# Side-chain replacements in a minibinder against a bacterial diphosphokinase

The target is 2-amino-4-hydroxy-6-hydroxymethyldihydropteridine diphosphokinase from Vibrionaceae.

Target sequence: MTQVLVSVGSNIEREHHISEGIAALRELDPQCRCSRIFEAVPVGFEGPNFYNLVVELHTELSLEGIMAALREIESRWGRERDAIKFRDRTLDIDLLTYGELSQPEGPTLPRNDVYKFAFTLWPLAELCPDQIIPGDDKTYQEAWDAFSEEQPLWPVTDFSL

Starting minibinder sequence: NPDEDDAGLTPEQKKRRRKWRPKLIEYMEYAAKIIGLSVDELDKPKKMSSKKLWKYHKKFSKKYEDYLQ

In silico complex, binder last:
Amino acid sequence: MTQVLVSVGSNIEREHHISEGIAALRELDPQCRCSRIFEAVPVGFEGPNFYNLVVELHTELSLEGIMAALREIESRWGRERDAIKFRDRTLDIDLLTYGELSQPEGPTLPRNDVYKFAFTLWPLAELCPDQIIPGDDKTYQEAWDAFSEEQPLWPVTDFSL
Amino acid sequence: NPDEDDAGLTPEQKKRRRKWRPKLIEYMEYAAKIIGLSVDELDKPKKMSSKKLWKYHKKFSKKYEDYLQ
């Protein structure tokens, strides 16, 4: 069993798509753990706020296997028309880490989002506060404590899974 | 005080602050009532500049998380 950390996000029909995304991830691992859901202001563009969370799951799948499974889940809810908005997302599911694997490409792991975005790092620090980030010397909590860039977000209080 | 650090912002950046500040304050008021904080502490976020509010928010949210445990 390999620990996999996954980001889940939506800014279109957010409650519906987050719920469906999590249900699909529970098919992969019925024992998966979810962070709280956060409402986050889009970073670097204008648009509706996202709901974001992180999910911890354990799998026997290879790196390529889990990436294919996550892509399949995204494809169930659709098809963001390339003609609509390439920044608005019905359901985004991204691989953040695969076990202790640290690599610069193919894909980049840990995903850069771990360091770049409060809406990824805060949920990680919540789920795995004392775990060392793969290839790093800091825990997720230490990285979150040091995170200083203004990226407004807050836990959602009126929606739960 | 809320507008203290708005100097130099574009109209678009000010518009973004007008959208997110009330929502963040609403969350913090909800959480403060759950914790049982005083009236002064419930009103504190409304008086902060946006920069100060962001920094305060991280500290406050840790307190709320600890309360929920």

Every structure and every effect on binding described here comes from computation rather than experiment.

## Helices 1 and 3 and the target's tryptophans

Trial 1 makes three replacements in the starting binder: arginine 17 to tyrosine, lysine 51 to histidine and lysine 58 to serine. Predicted affinity decreases sharply, so the starting design remains the incumbent, the best design so far. Originally, Arg17 forms a salt bridge with target Glu150, which Lys51 only grazes, while Lys58 lies against target Trp144 and hydrogen-bonds to the backbone of Trp144 and Phe147. Serine is probably too short to do the same, but the variant cannot be placed reliably, and the cause is not isolated.

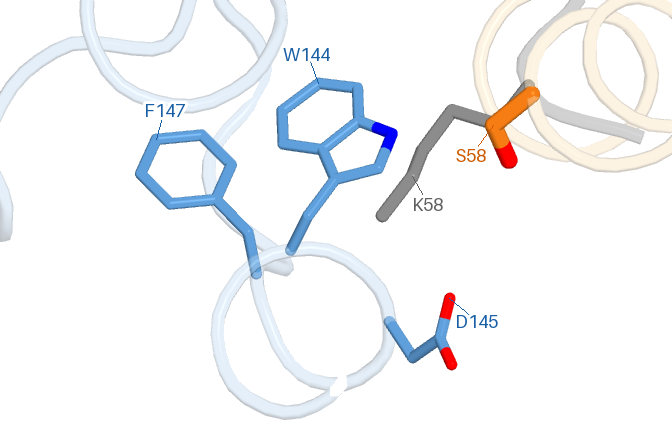
Binder lysine 58 to serine, with the old side chain in gray, the new one in orange and target Trp144, Asp145 and Phe147 in blue. Dashes in these pictures mark polar contacts in a single prediction; a bond that most other predictions lack is treated as absent in the text.

Trial 2 changes leucine 24 to tyrosine, histidine 57 to leucine and serine 61 to aspartate. Predicted affinity increases, and this variant becomes the incumbent. On helix 1, Tyr24 keeps leucine's contact with target Trp154 and also reaches Pro152. On helix 3, Leu57 still rests on target Trp122, but gives up histidine's contact with Trp154 and its hydrogen bond to the Leu153 backbone. Asp61 retains serine's packing against target Trp122, adding a hydrogen bond to it and a salt bridge with Arg36.

Other contacts shift too: binder Tyr27 leaves target Trp154 and hydrogen-bonds to Arg36, while binder Arg16 loses its bonds to the target backbone. A carboxylate suits the neighboring arginine and indole donors, although the gain belongs to the three replacements jointly.

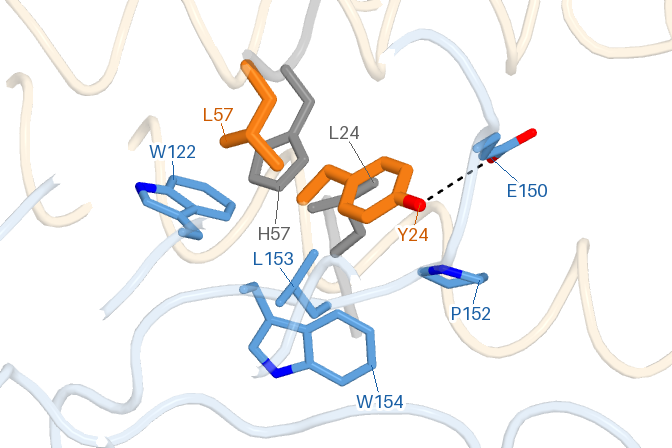
Binder leucine 24 to tyrosine and histidine 57 to leucine, with target Trp122, Pro152, Leu153 and Trp154.

In trial 3, tyrosine 30 to phenylalanine leaves predicted affinity essentially unchanged and is not adopted. Either ring on helix 1 sits against target Thr157, suggesting that the hydroxyl contributes little.

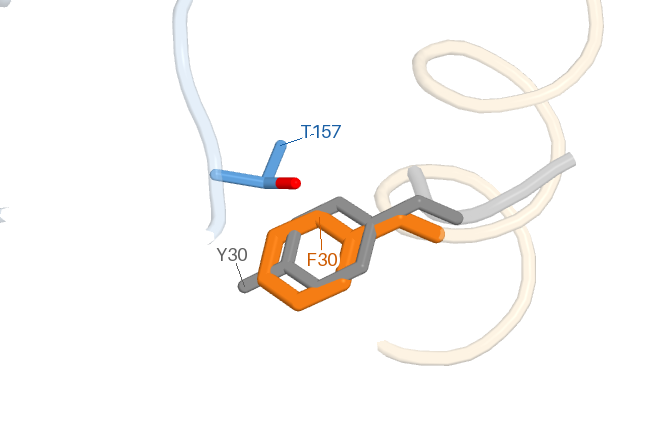
Binder tyrosine 30 to phenylalanine, beside target Thr157.

Trial 4 combines tryptophan 20 to arginine, tyrosine 30 to leucine and tryptophan 54 to phenylalanine. Predicted affinity decreases greatly, and the incumbent stands. Its Trp20 covers target Val41, Pro152 and Trp154, and its Tyr30 meets target Thr157. Its Trp54 lines the target loop from Phe147 to Glu150 and hydrogen-bonds to the Gln151 backbone. Losing both indoles plausibly removes much of this packing, though no dependable binding geometry emerges for the variant.

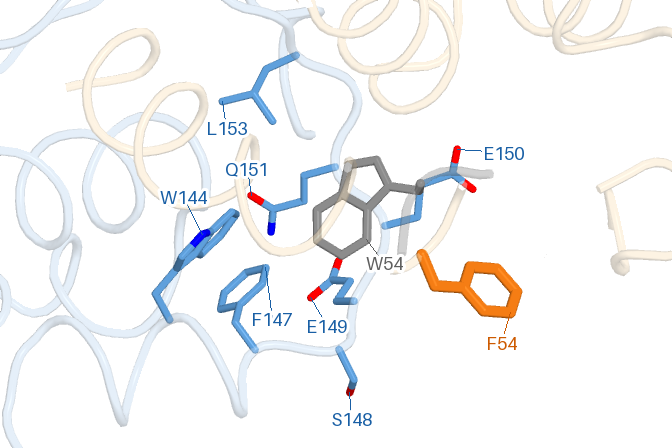
Binder tryptophan 54 to phenylalanine, overlaid on the incumbent's pose, with target Trp144, Phe147 to Gln151, and Leu153.

## Around target Arg36 and Val41

Trial 5 changes glutamate 65 to methionine on helix 3. Predicted affinity increases, and the replacement is carried into the new incumbent. Glu65 forms a salt bridge with target Arg36 but also lies near the negative charge of target Glu126. Neutral Met65 packs against Arg36 instead, and binder Arg16 regains a hydrogen bond to the backbone of target Pro42. Relief of repulsion, together with the packing, appears to outweigh the lost salt bridge.

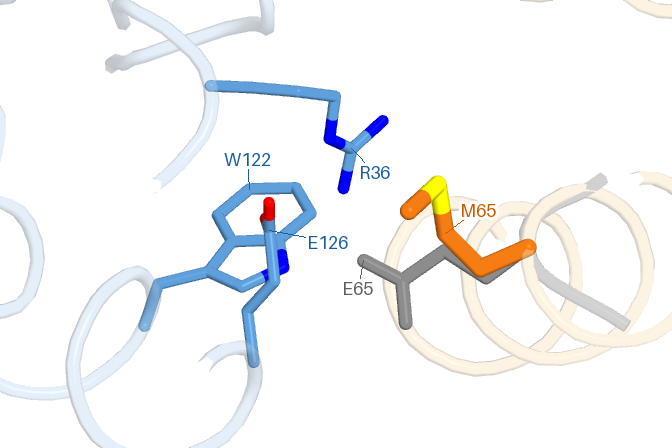
Binder glutamate 65 to methionine, with target Arg36, Trp122 and Glu126.

Trial 6 introduces tyrosine 27 to asparagine, lysine 58 to tryptophan and aspartate 61 to glutamate. A large decrease in predicted affinity follows, and none is kept. Asn27 scarcely reaches the target, whereas Tyr27 hydrogen-bonds to target Arg36 and rests on Pro155 and Thr157. Trp58 contacts target Trp122, Trp144 and Asp145 but lacks lysine's backbone bonds. Glu61 keeps the salt bridge but not the hydrogen bond to target Trp122. Binder Tyr24 also loses its contact with target Pro152 and a hydrogen bond that it makes to Glu150 in the incumbent. The new packing apparently cannot offset these losses.

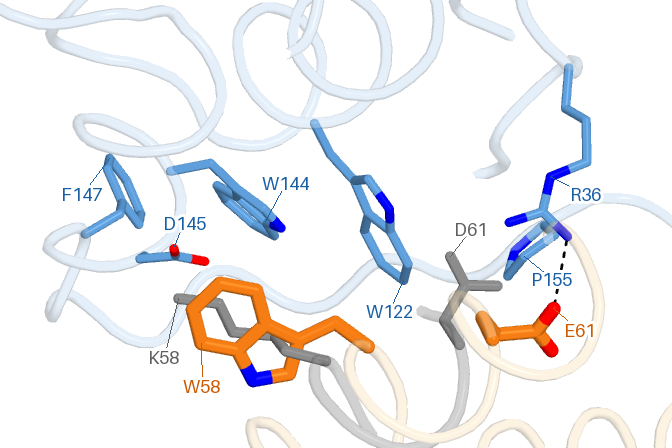
Binder lysine 58 to tryptophan and aspartate 61 to glutamate, with target Arg36, Trp122, Trp144 and Phe147.

With arginine 16 to tyrosine, lysine 23 to leucine and aspartate 61 to valine in trial 7, predicted affinity decreases steeply. In the retained incumbent, Arg16 bonds to the target's Pro42 backbone and Lys23 lies on target Trp154. Valine cannot reproduce the polar contacts of Asp61, which may contribute, but the variant's placement is too uncertain to tell.

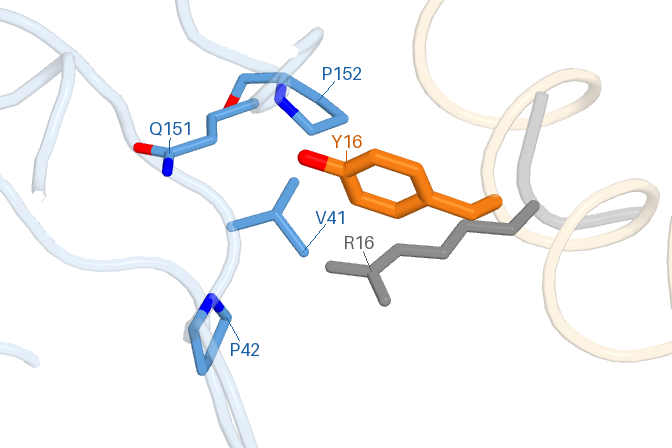
Binder arginine 16 to tyrosine, overlaid on the incumbent's pose, with target Val41, Pro42, Gln151 and Pro152.

Trial 8 changes only tryptophan 20 to tyrosine. Predicted affinity decreases sharply, and the tryptophan stays. Trp20 extends from helix 1 across target Val41, Pro152 and Trp154, whereas the tyrosine variant has no well-defined position on the target. Aromatic character alone thus seems insufficient, and this nonpolar patch probably needs the broader indole.

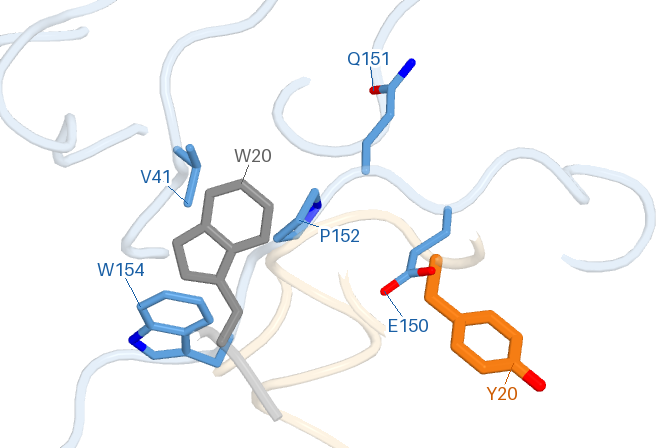
Binder tryptophan 20 to tyrosine, overlaid on the incumbent's pose, with target Val41, Pro152 and Trp154.

Aspartate 3 to proline, in trial 9, has no appreciable effect on predicted affinity and is set aside. Neither residue makes lasting contact with the target from the binder's N-terminal loop, which may explain the tolerance.

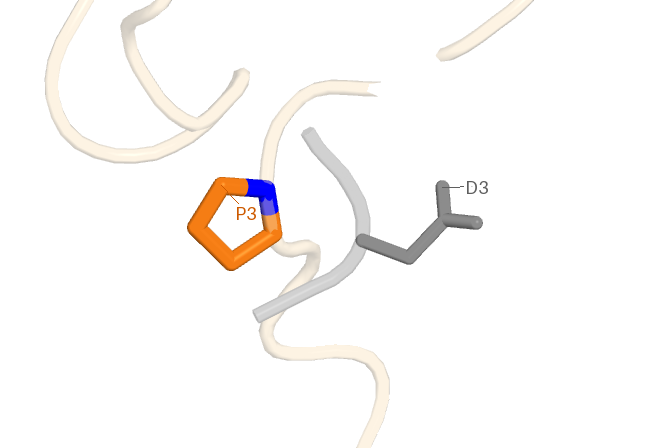
Binder aspartate 3 to proline, with the old binder overlaid on the new pose and no target residue near enough to draw.

Trial 10 converts aspartate 61 to glycine. Predicted affinity decreases greatly, so Asp61 is retained. Glycine only brushes target Arg36, Trp122 and Glu126, forfeiting the salt bridge, hydrogen bond and packing, and binder Tyr24 loses its bond to target Glu150. This single replacement supports the importance of position 61, although glycine may also destabilize helix 3.

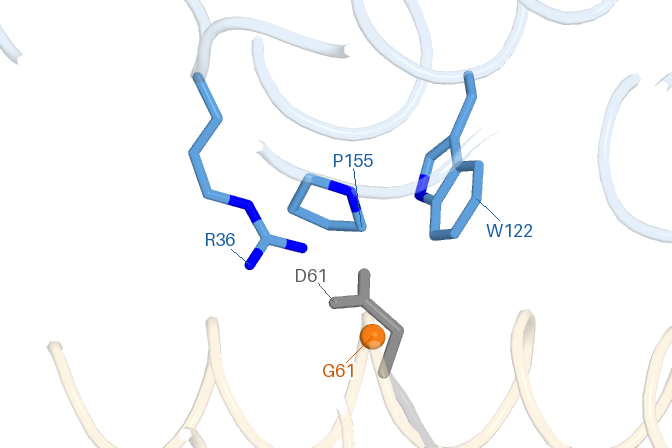
Binder aspartate 61 to glycine, with target Arg36, Trp122 and Pro155.

In trial 11, arginine 16 to glutamate leaves predicted affinity about level, and the incumbent holds. The hydrogen bond to target Pro42 gives way to glancing contact with Val41 and Pro152, and binder Trp54 loses contact with target Glu149. Since even a charge reversal is tolerated, the arginine's bond appears dispensable.

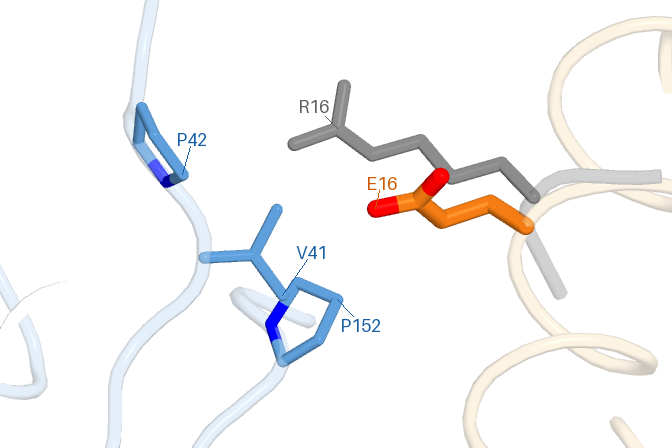
Binder arginine 16 to glutamate, with target Val41, Pro42 and Pro152.

## The target's Glu150 loop and Glu126

Trial 12 brings together tryptophan 20 to leucine, tryptophan 54 to histidine and methionine 65 to tyrosine. Predicted affinity decreases markedly, and the variant is dropped. In the incumbent, Trp20 spans the target's Val41 patch, Trp54 lies against target Trp144, Phe147, Glu149 and Glu150, and Met65 meets target Arg36. No trustworthy complex is predicted for the variant. Given trial 8, losing Trp20 could suffice, so the separate importance of Trp54 remains unknown.

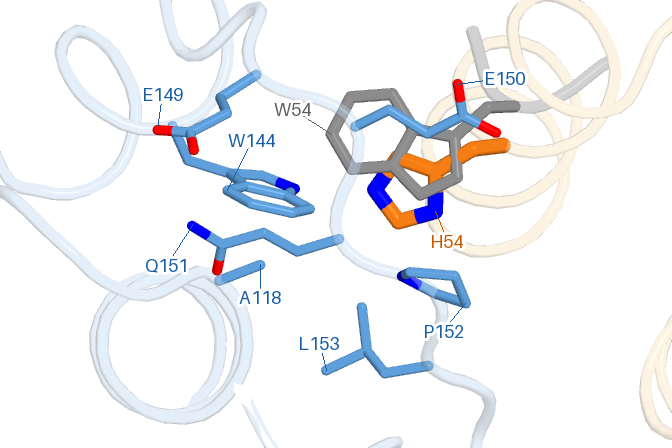
Binder tryptophan 54 to histidine, with target Ala118, Trp144 and Glu149 to Leu153.

Trial 13 changes methionine 65 to aspartate, and predicted affinity decreases, leaving Met65 in place. Packing against target Arg36 disappears, a negative charge returns near target Glu126, and binder Arg16 loses its backbone bond. Both acidic residues tried here fare worse than methionine, consistent with repulsion from Glu126.

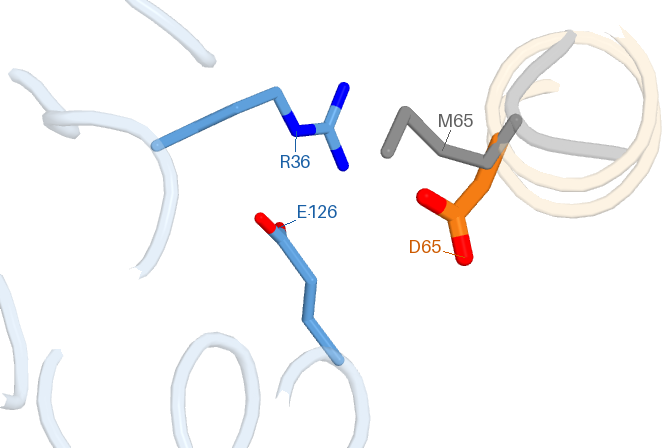
Binder methionine 65 to aspartate, with target Arg36 and Glu126.

Trial 14 combines tyrosine 27 to glutamine, tyrosine 30 to glutamine and aspartate 61 to glutamate. The decrease in predicted affinity is large, and the incumbent stays. The replacements remove the rings covering target Pro155 and Thr157 and lengthen the acid facing target Arg36 and Trp122. The new contacts cannot be assigned with confidence. As in trial 6, positions 27 and 61 change together, so their effects cannot be separated.

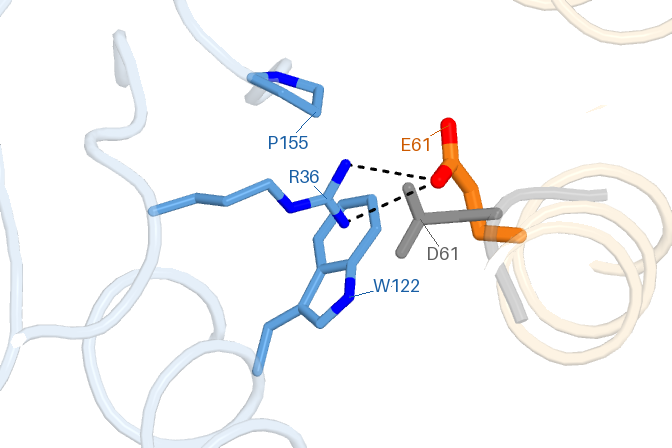
Binder aspartate 61 to glutamate, with target Arg36, Trp122 and Pro155.

In trial 15, arginine 17 to tyrosine alone makes little difference to predicted affinity and is not kept. Tyr17 trades the salt bridge with target Glu150 for packing against that residue, while binder Arg16 loses its bond to target Pro42. The salt bridge seems replaceable, which points to position 51 or 58, or the combination of replacements, as the problem in trial 1.

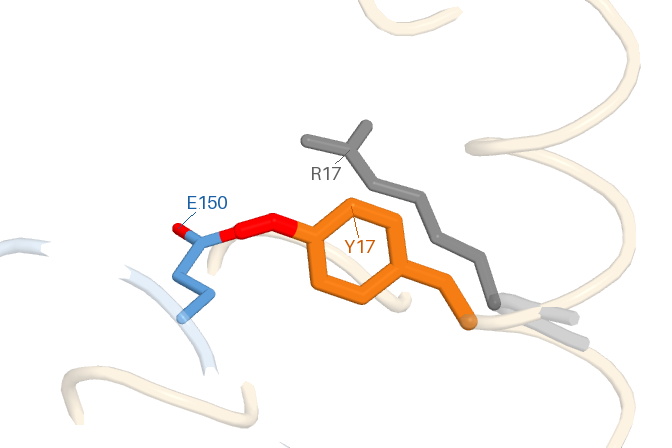
Binder arginine 17 to tyrosine, beside target Glu150.

## Helix 3 and the target strand at Pro155

Trial 16 makes the replacements tyrosine 27 to glycine, lysine 62 to phenylalanine and tyrosine 64 to tryptophan. Predicted affinity decreases steeply, and all are discarded. In the incumbent, Lys62 only skims target Gln141 and Asp145, as Tyr64 does target Arg36. Removing Tyr27, which engages target Arg36, Pro155 and Thr157, is therefore a plausible cause, but the variant yields no reliable arrangement to confirm it.

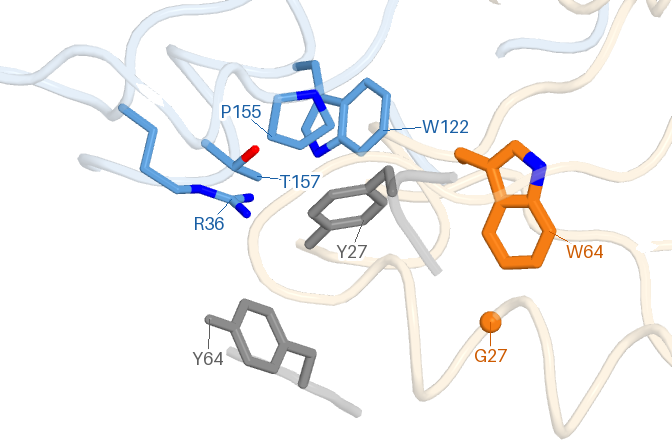
Binder tyrosine 27 to glycine and tyrosine 64 to tryptophan, overlaid on the incumbent's pose, with target Arg36, Trp122, Pro155 and Thr157.

Trial 17 changes aspartate 61 to tyrosine, tyrosine 64 to valine and methionine 65 to phenylalanine. Predicted affinity decreases greatly, and the incumbent is retained. Tyr61 lies against target Trp122 and Pro155 without aspartate's salt bridge or hydrogen bond. Val64 makes no persistent contact, Phe65 meets target Glu126 instead of Arg36, and binder Leu57 comes away from target Trp122. Aromatic bulk seems a poor substitute for the polar pairing here.

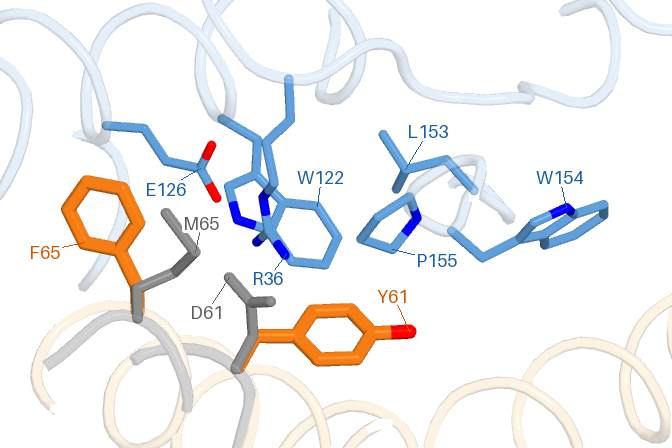
Binder aspartate 61 to tyrosine and methionine 65 to phenylalanine, with target Arg36, Trp122, Glu126 and Pro155.

After lysine 62 to valine in trial 18, predicted affinity is about the same, and lysine stays. Marginal contacts with target Gln141 and Asp145 vanish, as does the hydrogen bond from binder Tyr24 to target Glu150, suggesting that none is essential.

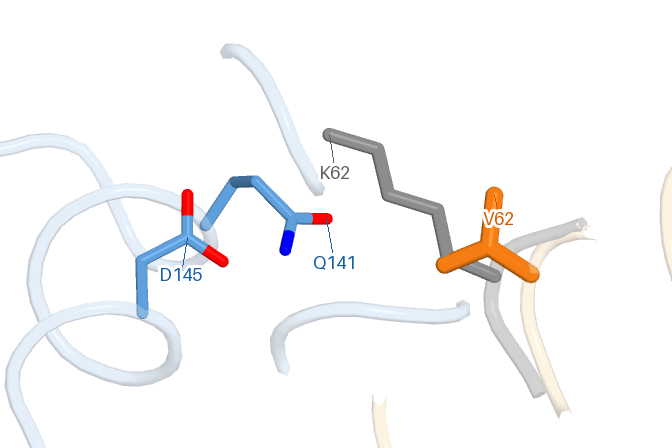
Binder lysine 62 to valine, with target Gln141 and Asp145.

Trial 19 joins lysine 23 to serine, lysine 62 to serine and tyrosine 64 to arginine. Predicted affinity decreases sharply, leaving the incumbent unchanged. Of the original residues, only Lys23 makes substantial contact, against target Trp154, and the variant's binding mode is unresolved. Lost packing, helices weakened by serine or repulsion between Arg64 and target Arg36 could each contribute, but the contacts do not settle the matter.

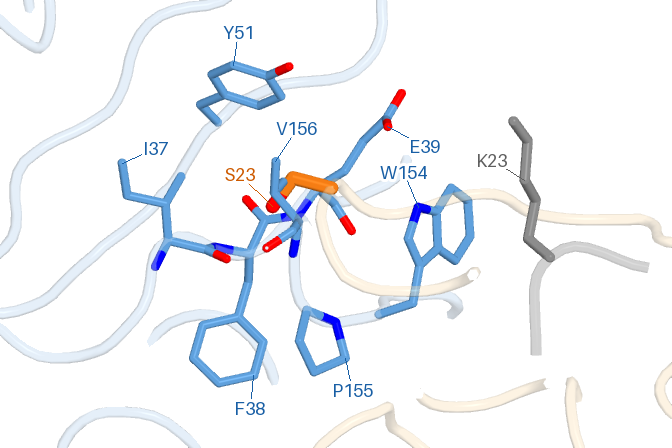
Binder lysine 23 to serine, overlaid on the incumbent's pose, with target Ile37 to Glu39, Tyr51 and Trp154 to Val156.

## The interface the predictions favor

The best design comes from trial 5. It carries leucine 24 to tyrosine, histidine 57 to leucine, serine 61 to aspartate and glutamate 65 to methionine, with higher predicted affinity than the start and a confidently modelled interface.

Final sequence: NPDEDDAGLTPEQKKRRRKWRPKYIEYMEYAAKIIGLSVDELDKPKKMSSKKLWKYLKKFDKKYMDYLQ

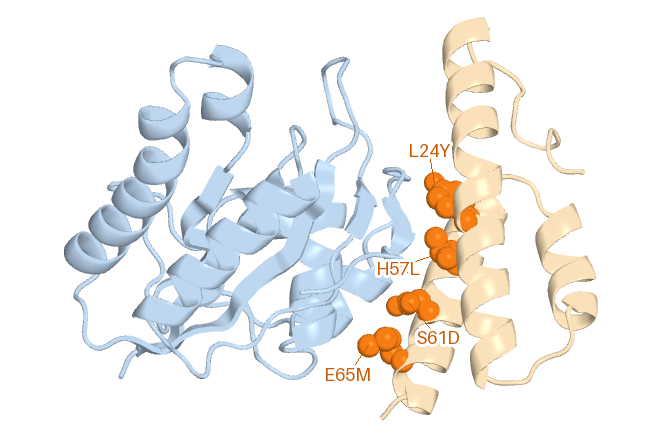
The final complex, with the target in pale blue, the binder in pale orange and side chains that differ from the start as orange spheres.

Single replacements give the clearest guidance. The predictions favor tryptophan at binder position 20, covering target Val41, Pro152 and Trp154; aspartate at 61, pairing with target Arg36 and Trp122; and neutral, flexible methionine at 65, near target Arg36 and Glu126.

Combined replacements lend weaker support to binder Tyr24 and Tyr27 along the target's Pro152 to Thr157 stretch, Leu57 against target Trp122, and Trp54 and Lys58 beside target Trp144 and Phe147. Binder positions 3, 16, 17, 30 and 62 each tolerate the one replacement tried alone, without predicted gain.

The predictions disfavor a smaller side chain at position 20, loss of the aspartate at 61 and an acid at 65. They also suggest caution in adding aromatic bulk to helix 3 at the expense of its hydrogen bonds and salt bridge.